The target is a thioredoxin-dependent peroxiredoxin from Parvularcula.

Target sequence: MVIALLLSLFMQQGLGPDIGTKVPEPAQFEDAMGDRGATIVFVRSVDWCPFCKRQVKELADASEAFDAAGRPLIFISYDDAAKQESFAERLKIEETFIADEGSALIKAFGILNTSHQPGSRVYGIPHPAVFVVDRDGVVKARLYEEDFATNSKSYRNRPAVDTILEAAKTKG

Starting binder: QKEEILKYLEQELEDFKFWLQEFQDELEKKKENGGEDDDFDKEIEMDLKEMIEELEYIIKELKKEQ

All structures and effects on binding were computed rather than measured.

## Round 1

D47V + E50L + E54Q replaced three acids on the binder's second helix. D47 had packed against the target's P50, F51 and Y155, hydrogen-bonded to Y155 and paired with R156, while E50 and E54 had bridged to R156 and R54. After these swaps, the binder was predicted to bind far more loosely, and the starting design remained the parent. No reliable pose emerged, probably because these target arginines had lost charged partners.

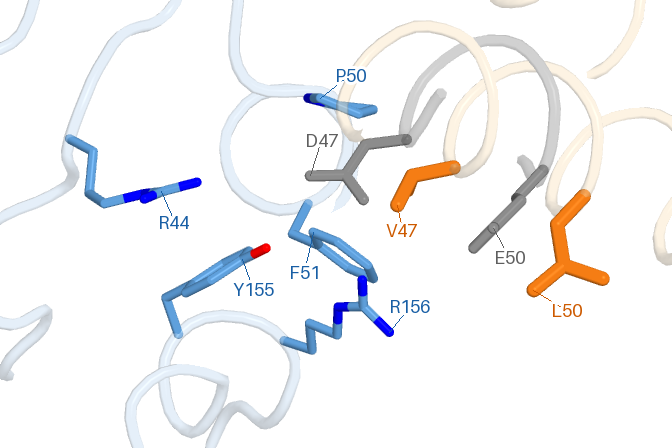
D47V and E50L with target P50, F51, Y155 and R156; old side chains are gray, new ones orange and target residues blue. The close-ups each come from a single predicted structure, whose polar contacts are dashed; only those that persist from model to model count as bonds in the text.

## Round 2

E43K + D47M + L55F changed E43, which paired with the target's K153, the same binder D47, and L55, which grazed target R54. The combination greatly weakened predicted binding. The binder docked differently, with M47 on target R121, F55 on P50 and K43 unengaged. Removing two acids and introducing a lysine probably suited this basic surface poorly.

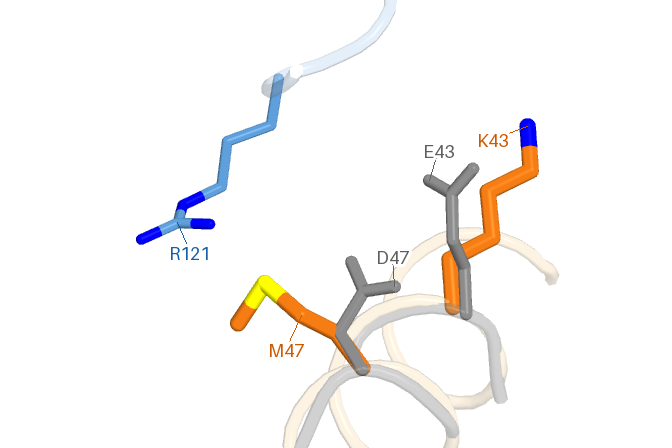
D47M and E43K with target R121, the old binder overlaid on the new pose.

## Round 3

In F18M + D41R, the outgoing F18 had lain against the target's R90, and D41 had paired with R121. Predicted binding went down sharply, leaving no trustworthy pose. An arginine facing R121 could turn attraction into repulsion, and methionine lacks a flat ring to lay against R90; either might have been responsible.

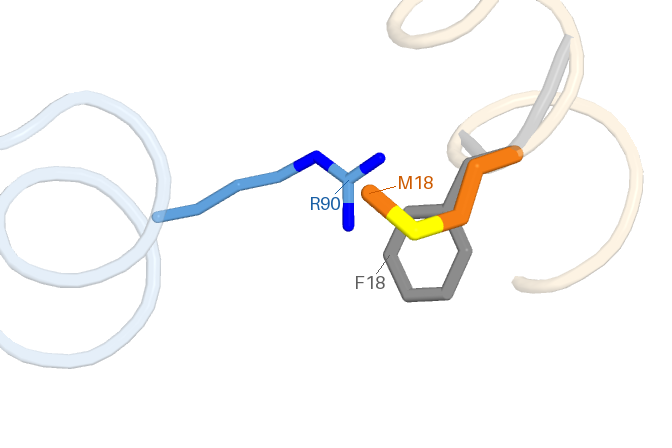
F18M with target R90, the variant overlaid on the parent's pose.

## Round 4

F40Y + E43S added a hydroxyl to the ring touching the target's H116 and V122 and removed the acid paired with K153. Afterwards, the binder was expected to hold much less tightly. It adopted another pose, in which neither new residue kept a steady contact. Losing E43's charge was a plausible cause, though the more polar ring may also have mattered.

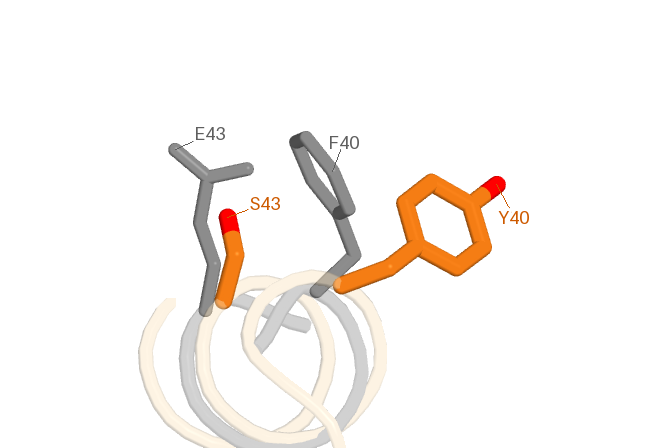
F40Y and E43S, the old binder overlaid on the new pose.

## Round 5

E12K + D38E + E54D altered both acids paired with the target's R54, E12 on the first helix and E54 on the second, plus a loop residue with no steady contact. This substantially weakened modelled binding. K12 only brushed R54, and D54 and E38 were unengaged. As the binder shifted, its D15 left R90 for R54, F16 moved from P50 to F51, and Y8 lost its hydrogen bond to D61. Reversing one acid and shortening the other probably disrupted the anchoring at R54.

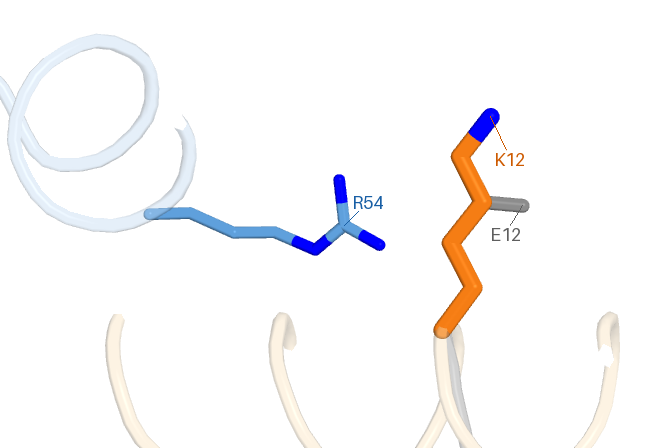
E12K with target R54, the old binder overlaid on the new pose.

## Round 6

E12Q + F18N put amides in place of an acid facing the target's R54 and the ring on R90. Computed binding fell steeply. Q12 only skimmed target R54 and E58, N18 had no lasting contact, and the binder's D15 lost its bridge to R90. Glutamine keeps glutamate's size without its charge, and F18 may have helped hold R90 in place for D15.

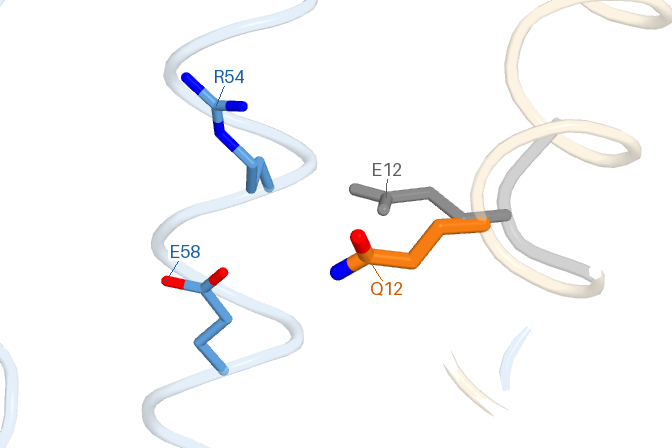
E12Q with target R54 and E58.

## Round 7

E12Y + E43F exchanged the binder's partners for target R54 and K153 for aromatics. With these swaps, the binder was predicted to bind far more weakly. No dependable pose was found. Rings can pack against cations, but here they apparently could not stand in for the salt bridges.

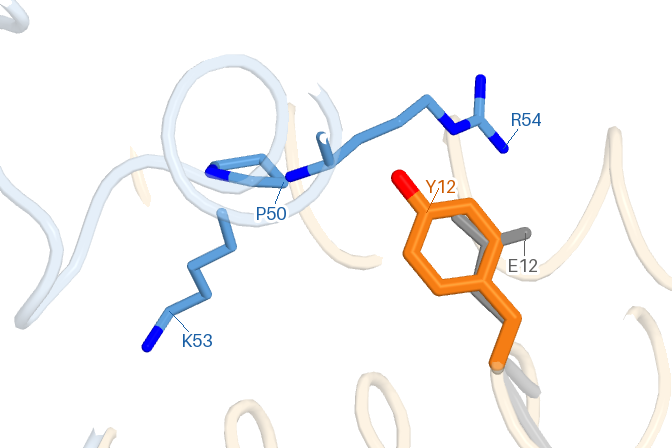
E12Y with target P50, K53 and R54, the variant overlaid on the parent's pose.

## Round 8

L27R + D47E replaced a leucine grazing the target's R121 and lengthened the aspartate beside P50, F51, Y155 and R156. The pair weakened predicted binding considerably. E47 kept its bonds to Y155 and R156 but left P50, and R27 found no partner. The binder's F23 and E26 both let go of R121, while F40 traded H116 for W48. The longer acid may have fitted poorly, or R27 may have disturbed R121.

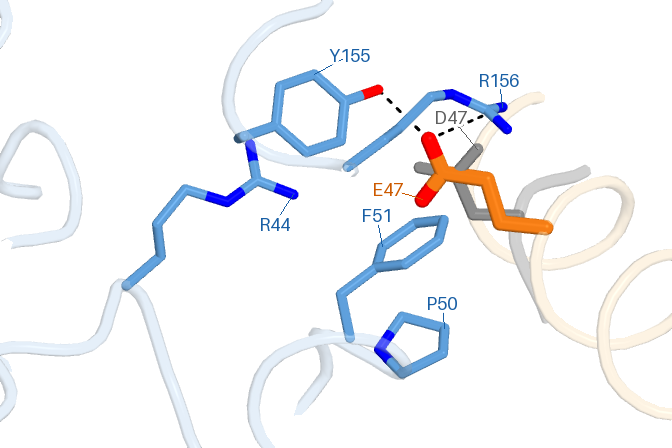
D47E with target P50, F51, Y155 and R156.

## Round 9

Y8D + L48N changed Y8, hydrogen-bonded to the target's D61, and L48, which rested on P50. Predicted binding stayed about level, and the parent was retained. The pose was different, however, with D8 near target R121 and N48 hydrogen-bonded to K53. The result therefore said little about these positions in the original arrangement.

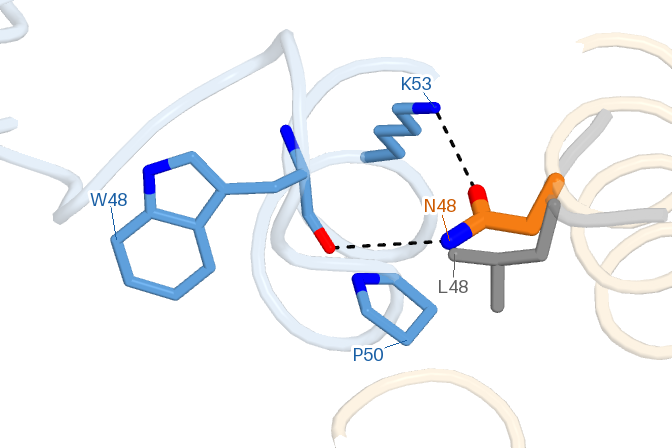
L48N with target W48, P50 and K53, the old binder overlaid on the new pose.

## Round 10

E14F + F23W + E54Q involved E14, which brushed the target's R90, F23, which packed on R121, and E54, paired with R54. After these swaps, the binder was expected to bind much as before, so the parent stood. In another new pose, W23 covered target P50, F51 and R54, while F14 and Q54 were unengaged. The broad indole on that partly hydrophobic patch may have offset the lost bridge.

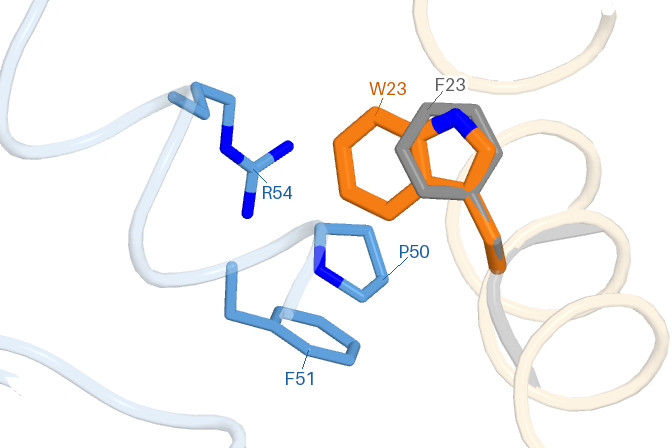
F23W with target P50, F51 and R54, the old binder overlaid on the new pose.

## Round 11

E12L + E26D removed an acid paired with the target's R54 and shortened one paired with R121. This severely weakened computed binding. Neither new side chain held a steady contact. Since every variant lacking E12 had fared badly, its lost charge was the likelier cause, although it never changed alone.

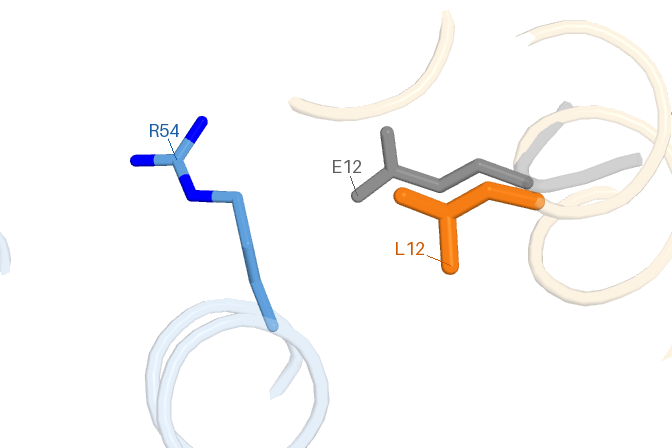
E12L with target R54.

## Round 12

W19F + F40M shrank W19, which spanned the target's K53, F87, R90 and L91, and replaced the ring on H116 and V122. Modelled binding dropped a long way, and the binder could not be placed reliably. Phenylalanine probably covered too little of W19's site, though losing F40 could have contributed.

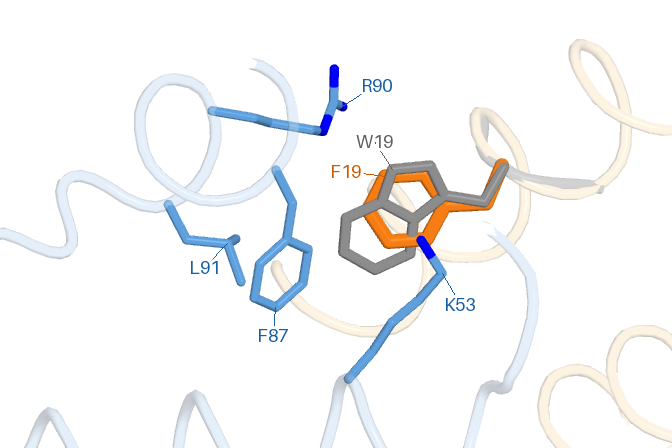
W19F with target K53, F87, R90 and L91, the variant overlaid on the parent's pose.

## Round 13

F18R + I44W changed the residues packed against the target's R90 and W48. The resulting binder was predicted to bind more loosely. It docked differently, with W44 on target R121 and R18 unengaged. Charge repulsion at R90, or too much bulk beside W48, could have displaced it.

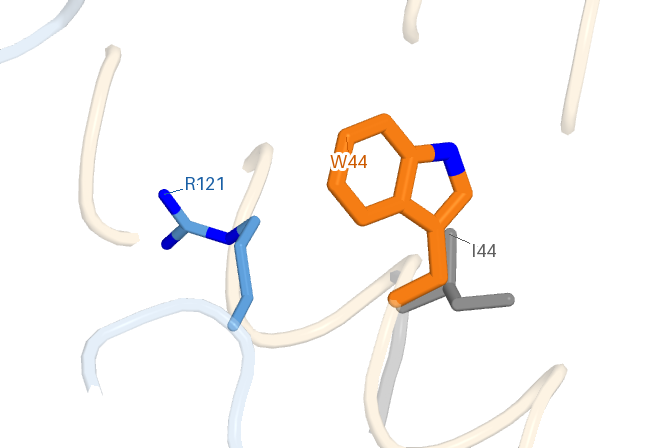
I44W with target R121, the old binder overlaid on the new pose.

## Round 14

E26R + K30L, on the first helix, reversed the charge paired with the target's R121 and replaced a lysine with no steady contact. The pair strengthened predicted binding and became the new parent. R26 formed a salt bridge with the target's own D47, and L30 brushed R121. The binder's F23 left R121, while F40 gained contact with W48. The arginine probably helped by reaching an acid on this mostly basic face, and removing a positive charge near R121 may have helped too.

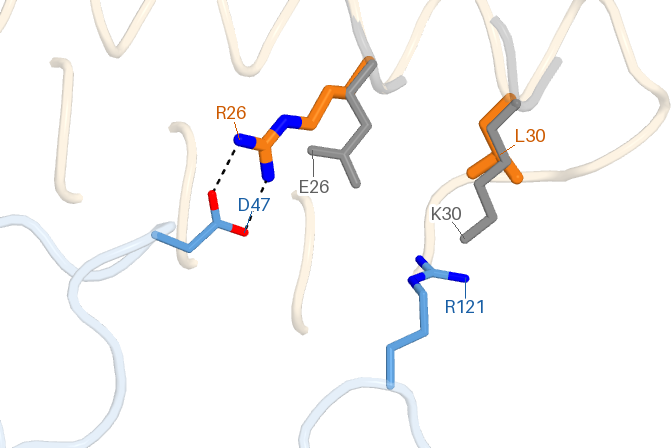
E26R and K30L with target D47 and R121.

## Round 15

D37L + D38Q + L55I changed two loop acids and a second-helix leucine. In the new parent, D37 had grazed the target's R121, D38 had paired with it, and L55 had skimmed R54. Predicted binding went up, and all three swaps were carried forward. L37 made no steady contact, while Q38 and I55 only brushed R121 and R54. The contacts did not explain the gain, which came despite a lost salt bridge.

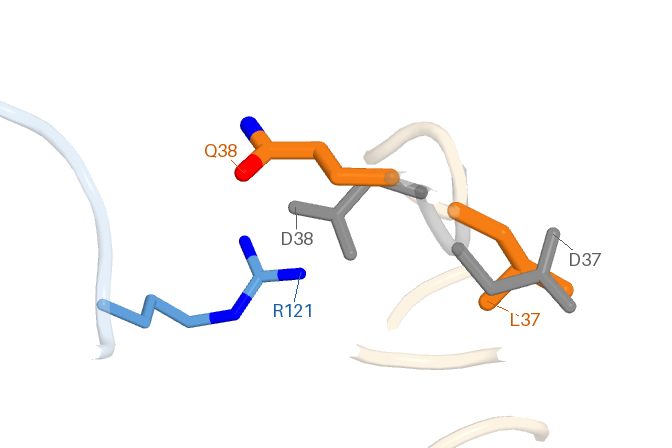
D38Q and D37L with target R121.

## Round 16

Y8R + E14D replaced the tyrosine bonded to the target's D61 and shortened an acid at the fringe of R90. Afterwards, the binder was expected to bind about as well as the parent, which was kept. R8 found no partner, D14 still grazed R90, and the binder's E22 came near the like-charged target D47. Y8's hydrogen bond therefore seemed dispensable.

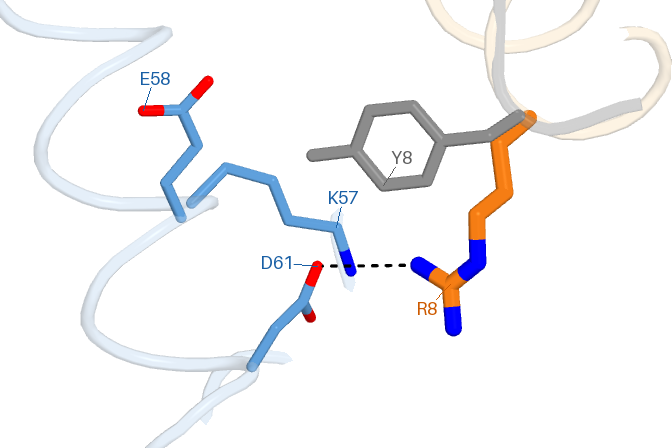
Y8R with target K57, E58 and D61.

## Round 17

L30I + E50A altered the leucine brushing the target's R121 and cut back an acid paired with R156. This greatly weakened predicted binding, and no credible pose remained. As in round 1, losing E50's charge was a likely factor, though isoleucine is also less favorable in a helix than leucine.

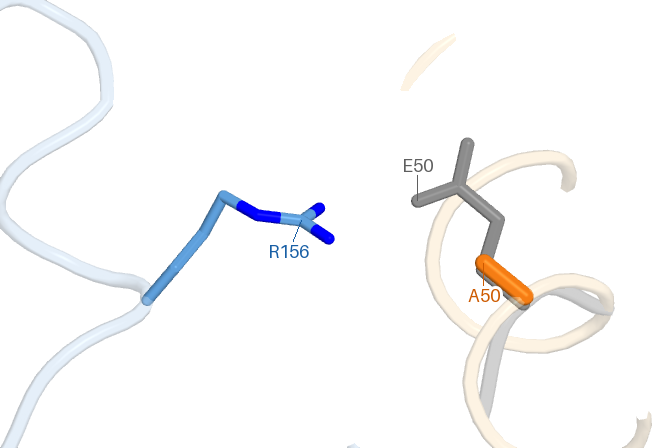
E50A with target R156, the variant overlaid on the parent's pose.

## Round 18

E12L + F18L + I44L put leucines at positions that had engaged the target's R54, R90 and W48, respectively. Computed binding fell sharply. L12 packed on R54 and L44 on W48 and P50, but L18 hardly reached R90. The binder slid: its D15 switched from R90 to K57, F16 from K53 to R54, and W19 lost F87, while Y8 bonded to E58. The new packing apparently could not make up for the lost charge and the looser hold around R90.

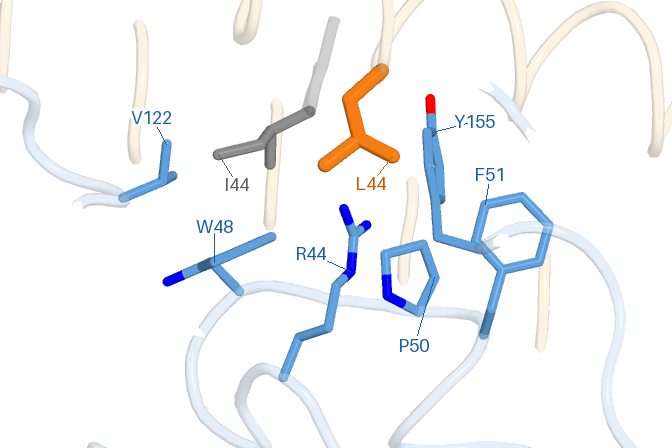
I44L with target W48, P50, F51 and V122.

## Round 19

L30M + D41M + D47G changed the light contact and the salt bridge with the target's R121, and removed the side chain beside P50, F51, Y155 and R156. After these swaps, the binder was predicted to bind far more loosely, with no reliable pose. Glycine would erase the aspartate's interactions and could destabilize the helix, probably compounding the loss of D41.

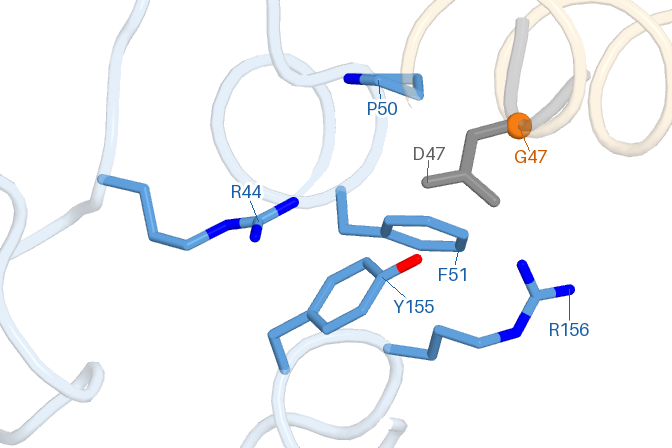
D47G with target P50, F51, Y155 and R156, the variant overlaid on the parent's pose.

## What the predictions favor

The best design came from round 15 and carried E26R + K30L + D37L + D38Q + L55I. It was predicted to bind better than the start, with a confidently modelled interface.

Final binder: QKEEILKYLEQELEDFKFWLQEFQDRLEKLKENGGELQDFDKEIEMDLKEMIEEIEYIIKELKKEQ

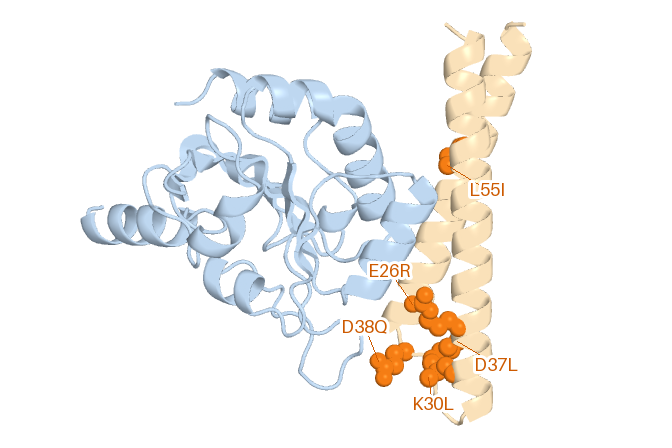
The final complex, target pale blue and binder pale orange, with changed side chains as orange spheres.

Because swaps always came in groups, individual assignments remained inferences. The predictions favored acids facing the target's basic residues: binder E12 and E54 at R54, D15 at R90, D41 at R121, E43 at K153, and D47 and E50 at R156. The case was strongest for binder E12, E43 and D47, where every variant fared much worse, even one keeping an acid at 47. A positive charge suited position 26, within reach of the target's D47.

Among these charges, the favored design kept hydrophobic packing. Binder W19 spanned target K53, F87, R90 and L91, with F18 against R90. Binder F16, L48 and M51 gathered around target P50, while F23 and I44 lay on W48 and F40 on R121 and V122. Binder Y8, E14 and the loop acids at 37 and 38 looked more negotiable. The predictions argued against neutralizing or reversing the central acids, placing cations opposite target arginines, and giving up the rings at 18, 19 and 40.